Researcher: The target is a rubrerythrin diiron-binding domain-containing protein from Candidatus Methanosuratincola, possibly just one domain of it: MQLGTFGAILKFASELEDAASNFYDEAAKKSSPEVQKIFSDFANASKKNKQLIERTRRMEMQEMVLEAITGIDSDNYKTDTSICAEEKKNVVKAIEIESTIKRFYEDSMGKLGFLPNVKRTLAKLAAEKQERIKRLQGL

The starting nanobody, numbered sequentially along its chain, is: EVQLVESGGGVVQPGGSLRLSCVASRIDLRLELVAWYRQTPGNQRDWLATILSNGRKLYADSVKGRFTVSRDNAKNTVYLQMNSLRPEDTALYYCRDLNRGYWGQGTLVTVSS

A model of the two together, with the target as the first chain:
Amino acid sequence: MQLGTFGAILKFASELEDAASNFYDEAAKKSSPEVQKIFSDFANASKKNKQLIERTRRMEMQEMVLEAITGIDSDNYKTDTSICAEEKKNVVKAIEIESTIKRFYEDSMGKLGFLPNVKRTLAKLAAEKQERIKRLQGL
Amino acid sequence: EVQLVESGGGVVQPGGSLRLSCVASRIDLRLELVAWYRQTPGNQRDWLATILSNGRKLYADSVKGRFTVSRDNAKNTVYLQMNSLRPEDTALYYCRDLNRGYWGQGTLVTVSS
């Protein structure tokens, strides 16, 4: 689906963080103690990210920004979030999920230069995803 | 335009070996997380192996000990060495740049007598 407004972009961002949180909550149940701790931390961080995204969306809608956006299609950011029995597969899936969300944030930043507060929020979120990927590579 | 191209697939007998290549244009694979997947008709792509940016290698249990992933930085190429091939290894094989989300077109491996 083409995401033609900043509101549509942030709504999809919220959905991505929600899906990541659900993945981590479920994968943690099947994980060794070290991996479980990290997945649980990431699930909670994704819930906080969703709240930040939704607050940012509400704040910018008060400014009535109507600029049309092209070149962001939600179909390009889909991942398989099904849970595997093999822990290593879930770690690789986590890396894939976080890399996809990071790329979504980066691509969206390129389209939202006219909303510097939104762009800064997406940059912070992208950096948090990069830090998750670094930690996941250590598992 | 960024492209990933897999090659090296073919027909081999059970117990045989193949080496698959993943060559990228316009991306420096030295800094990327690169993974191999395979797919049979009607199924999702199944993860096989990943070479991480720190050089660590991860393998699915189904291929550990038989498959080896490696990187040749001079050629900007990631390899999948497949040994002791079995009929159930018959699939379309893909490489993927996990950082950028790009897929190759796939290379077919058939393991049959």

Modeller: All structures and binding outcomes here are computed predictions, not measurements.

Researcher: In which direction do the binder edits L to V at position 33, L to I at 52 and S to N at 53 push binding?

Modeller: Sharply downward, by prediction. Originally, L33 in CDR1 and L52 in CDR2 rest against target Q137, while S53 hydrogen-bonds to it. All three edits disturb one site, but with no reliable pose for the mutant, none can be singled out.

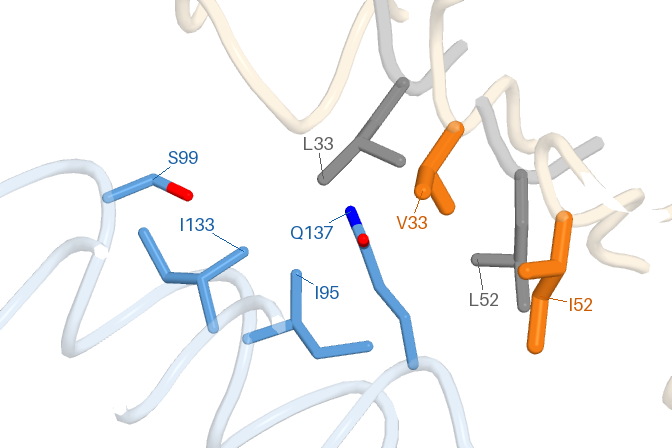
L to V at 33 and L to I at 52 near target I133 and Q137, with old side chains gray, new ones orange and target residues blue. Each close-up shows one of several predicted models, with close polar atoms joined by dashes; the discussion ignores those that don't recur across predictions.

Researcher: What happens with L to G at position 52, R to G at 56 and L to Y at 98?

Modeller: Binding probably deteriorates greatly, and the pose becomes uncertain. Glycine removes the side chains lying against target Q137 and L139, and may loosen CDR2. Tyrosine adds bulk in CDR3, where L98 only grazes target I95 and S99.

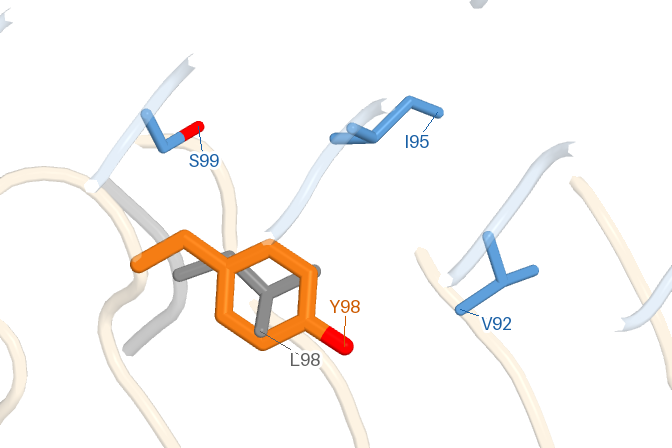
L to Y at 98, with target V92, I95 and S99.

Researcher: Would one anticipate weaker binding with T to K at position 50, L to I at 52 and N to L at 54?

Modeller: Yes, much weaker binding is anticipated, with no dependable pose. In CDR2, T50 brushes target V92 and N54 brushes Q137. A charged lysine may suit the nonpolar valine poorly, though L52's packing is altered too.

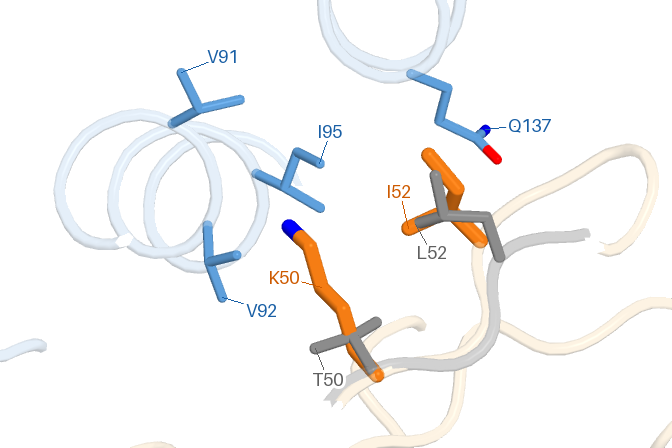
L to I at 52 and T to K at 50, overlaid on the earlier pose, with target V92, I95 and Q137.

Researcher: Which way does binding go with L to H at position 52, R to W at 56 and Y to W at 59?

Modeller: Steeply downward, the model predicts, without settling on a pose. R56 normally hydrogen-bonds to the backbone of target Q137, and Y59 uses its own backbone to bond to target K88. The new rings may not fit along CDR2.

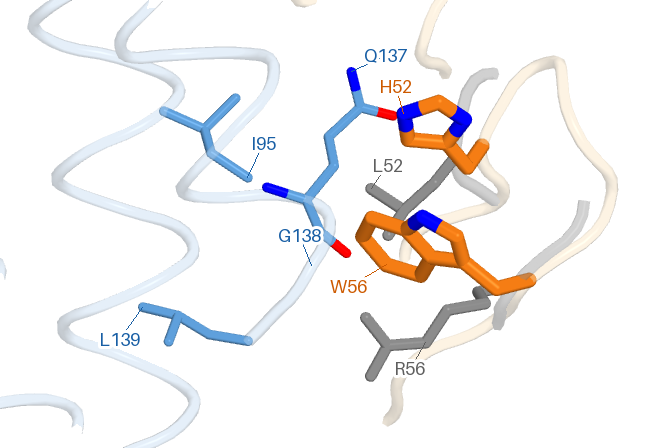
R to W at 56 and L to H at 52, overlaid on the earlier pose, with target Q137, G138 and L139.

Researcher: What about R to N at position 56, Y to E at 59 and L to S at 98?

Modeller: Binding probably falls a long way. Asparagine lacks arginine's reach toward the target's chain end, and the other edits replace largely nonpolar surfaces with polar ones. Without a trustworthy pose, these explanations are tentative.

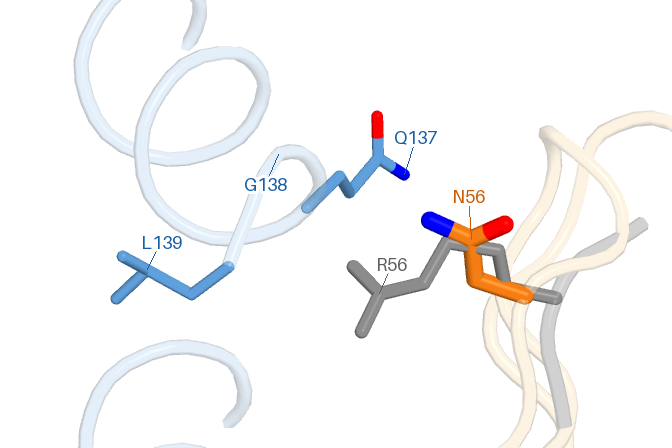
R to N at 56, with target Q137, G138 and L139.

Researcher: Should a mutant with L to P at position 29 and N to L at 99 bind less well than the running best?

Modeller: No; one would anticipate better binding, and it becomes the running best. Binder position 99, in CDR3, still lightly touches target S99 and R103 but now also reaches I133, a natural nonpolar partner for leucine. Binder L98 gains a backbone hydrogen bond to target S99. Position 29 has no lasting target contact either way, but proline might stiffen CDR1, so either edit could be responsible.

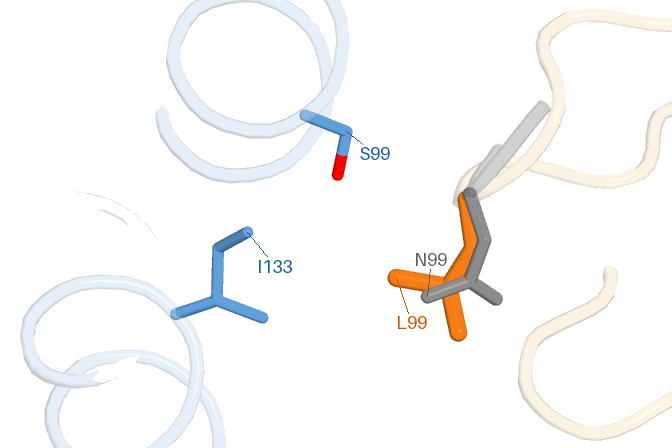
N to L at 99, with target S99 and I133.

Researcher: Where do L to P at position 52 and L to I at 99 push binding?

Modeller: Nowhere; predicted binding stays about level, so neither is kept. Proline only skims target Q137, and binder S53 and R56 lose their hydrogen bonds to that residue. Binder I99 loses touch with target I133 but forms a backbone hydrogen bond to R103, which may partly compensate.

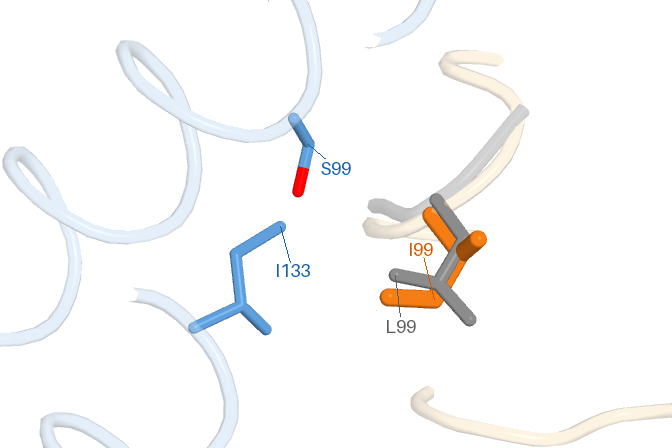
L to I at 99, with target S99 and I133.

Researcher: What happens when the binder carries L to Q at position 33, L to G at 98 and L to N at 99?

Modeller: Binding probably deteriorates severely. Position 33 leaves target Q137 for faint contacts with I95, E96 and S99. Glycine gives up L98's packing on target E96 and its bond to S99, and binder S53 loses its backbone bond to Q137. Binder N99 bonds to target R103 and L52 packs against I95, but these apparently cannot make up for the lost leucines.

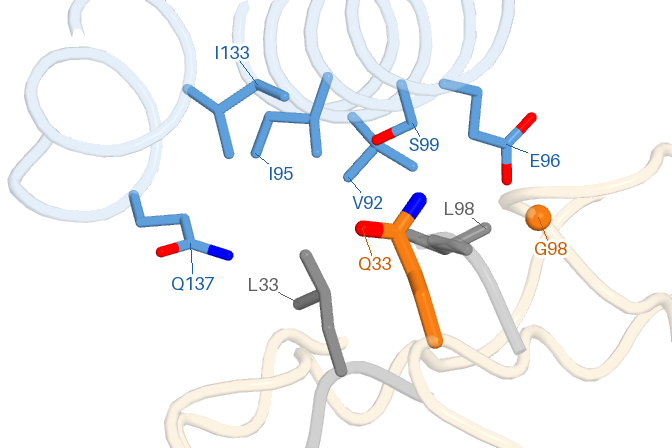
L to G at 98 and L to Q at 33, with target I95, E96, S99 and Q137.

Researcher: Is weaker binding expected from T to F at position 50, Y to H at 59 and L to R at 98?

Modeller: Yes, far weaker, and no clear pose emerges. Phenylalanine may crowd target V92, while histidine shrinks a residue near target E86 and K88. Arginine could in principle pair with target E96, but binder R96 already does.

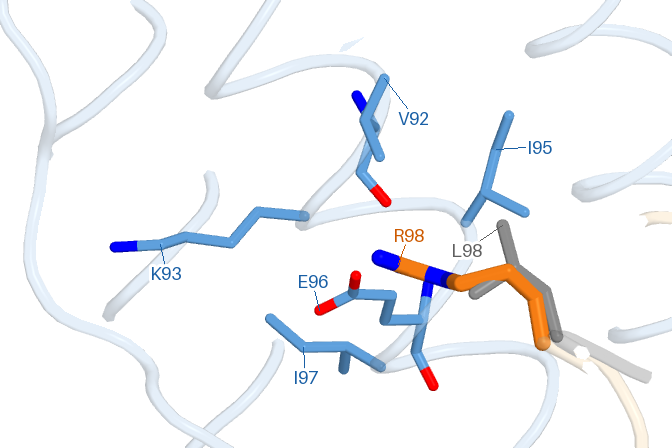
L to R at 98, overlaid on the earlier pose, with target V92, I95 and E96.

Researcher: In which direction do R to K at position 56 and L to S at 99 move binding?

Modeller: Downward, in the prediction. R56 hydrogen-bonds to the backbones of target Q137 and L139, whereas lysine, lacking arginine's forked tip, keeps only the L139 bond. Serine no longer reaches target I133. Binder L33 also loses its packing on Q137, and L98 its bond to target S99.

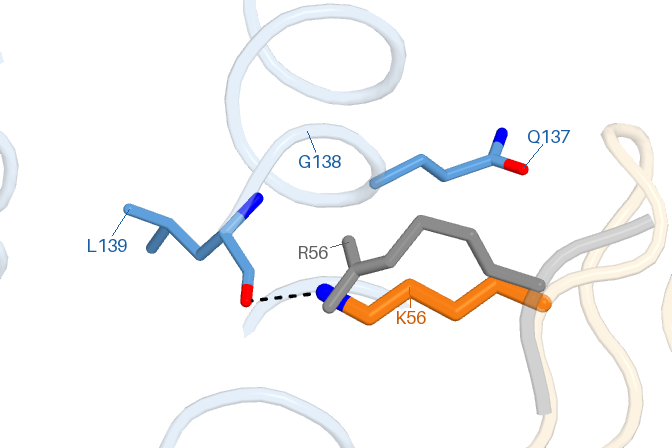
R to K at 56, with target Q137, G138 and L139.

Researcher: How does binding respond to D to I at position 28, L to I at 33 and K to T at 57?

Modeller: It probably improves, and this mutant becomes the running best. I33 packs against target Q137 as leucine did, while positions 28 and 57 make no consistent target contact before or after. Binder R96 no longer sits close to the like-charged target R103, which may help, though L98 loses its bond to target S99. The contacts do not reveal which edit matters.

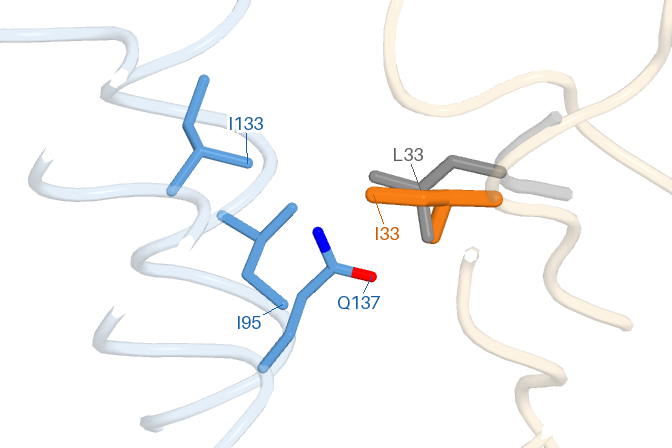
L to I at 33, with target I95, I133 and Q137.

Researcher: Would one anticipate poorer binding with R to E at position 56, R to D at 100 and G to W at 101?

Modeller: Yes, much poorer binding is anticipated, with the pose unresolved. Glutamate cannot donate arginine's hydrogen bonds to the target backbone. In CDR3, R100 and G101 only graze target R103; aspartate might attract it, but any such benefit is hidden in this combination.

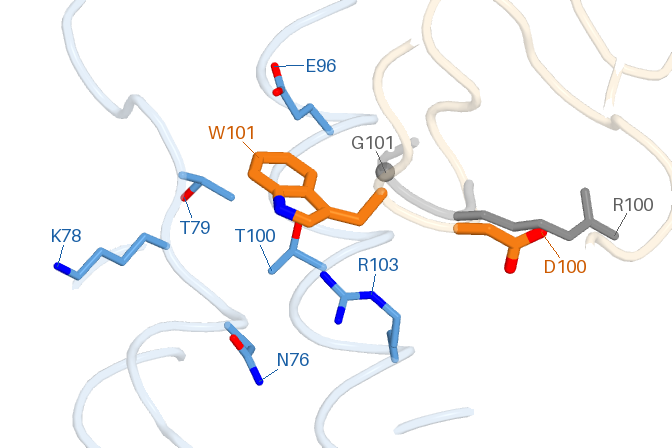
G to W at 101 and R to D at 100, with target E96, T100 and R103.

Researcher: Which way do I to Q at position 33, L to S at 58 and R to D at 100 take binding?

Modeller: Far downward, as modelled, with no credible pose. Polar residues replace I33, against target Q137, and L58, lightly touching target V92. Both mutants with Q33 fare badly, suggesting a nonpolar preference, although each has other edits.

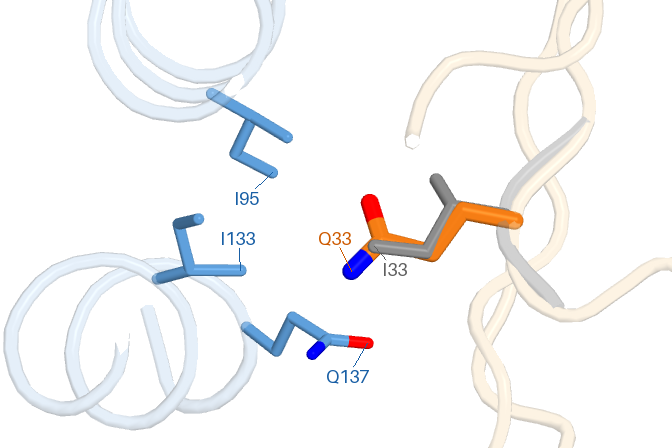
I to Q at 33, overlaid on the earlier pose, with target I95, I133 and Q137.

Researcher: What happens with N to D at position 54 and R to Y at 56?

Modeller: Binding probably weakens greatly, and the binder cannot be placed reliably. The pair adds negative charge beside target Q137 and removes the arginine bonded to Q137 and L139. The backbone oxygens there plausibly prefer a positive partner.

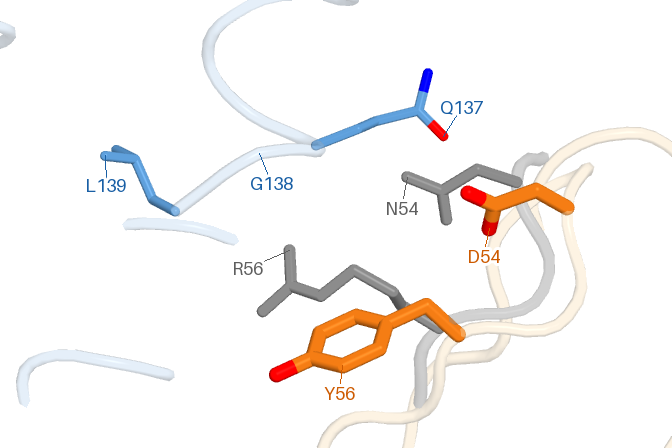
R to Y at 56 and N to D at 54, overlaid on the earlier pose, with target Q137, G138 and L139.

Researcher: Should L to R at position 98 and L to Q at 99 bind less well than the running best?

Modeller: Yes, far weaker binding is expected, with no convincing pose. In the running best, L98 skims target V92, I95, S99 and R103, while L99 packs against I133 and bonds through its backbone to R103. Charged and polar replacements probably suit this partly nonpolar surface poorly.

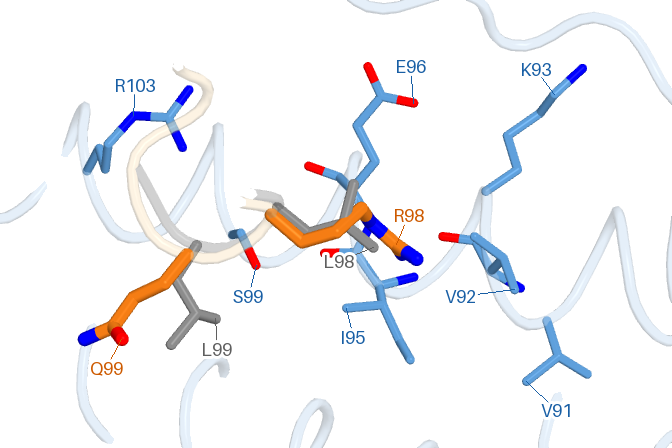
L to R at 98 and L to Q at 99, overlaid on the earlier pose, with target V92, I95, S99 and R103.

Researcher: In which direction do S to D at position 53 and G to M at 101 push binding?

Modeller: Strongly downward, by prediction. Aspartate keeps the backbone bond to target Q137 but loses serine's side-chain bond. Methionine packs against target E96 and S99, binder Y37 bonds to E96, and L98 packs against I95 and E96. However, binder R96 loses its packing on E96, and L99 its bond to R103. CDR3 seems to shift, and the added contacts bring no net benefit.

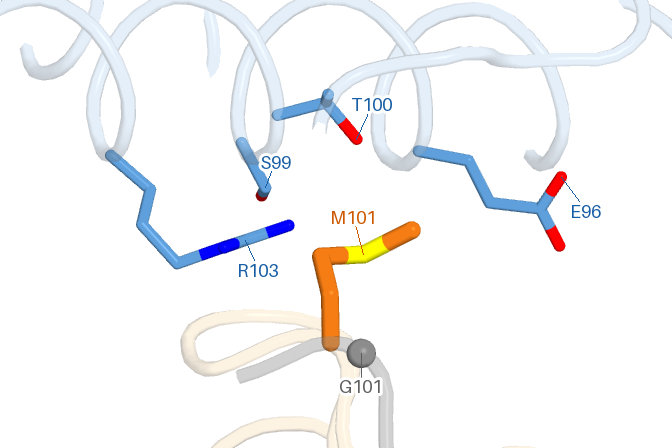
G to M at 101, with target E96, S99, T100 and R103.

Researcher: Which design is best overall?

Modeller: The one with D to I at position 28, L to P at 29, L to I at 33, K to T at 57 and N to L at 99. It is predicted to bind far better than the start, with a confidently modelled interface: EVQLVESGGGVVQPGGSLRLSCVASRIIPRLEIVAWYRQTPGNQRDWLATILSNGRTLYADSVKGRFTVSRDNAKNTVYLQMNSLRPEDTALYYCRDLLRGYWGQGTLVTVSS

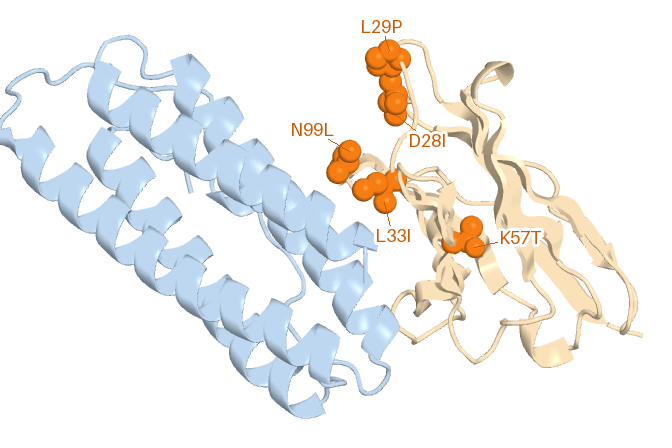
The final complex, with the target pale blue, the binder pale orange and side chains differing from the start as orange spheres.

Researcher: What does this target want from a binder?

Modeller: Around target Q137 and L139, the predictions favor nonpolar I33 and L52 for packing, a small hydroxyl at 53, and arginine at 56 to reach the backbone. Position 52 has some latitude, since one mutant with proline holds level. In CDR3, they favor R96 paired with target E96, leucine at 98, and a nonpolar residue at 99 near target I133.

The framework contributes through residues left unedited: W47 lies against target K88, K89 and V92, while D46 and D61 form salt bridges with K89 and K88 respectively. Nearby, the backbone of binder Y59 also bonds to K88.

The predictions argue against replacing R56, putting polar residues at 33, 98 or 99, adding acidic residues to CDR2, and adding bulk at 50 or 101. Since every mutant combines edits, these preferences remain inferences.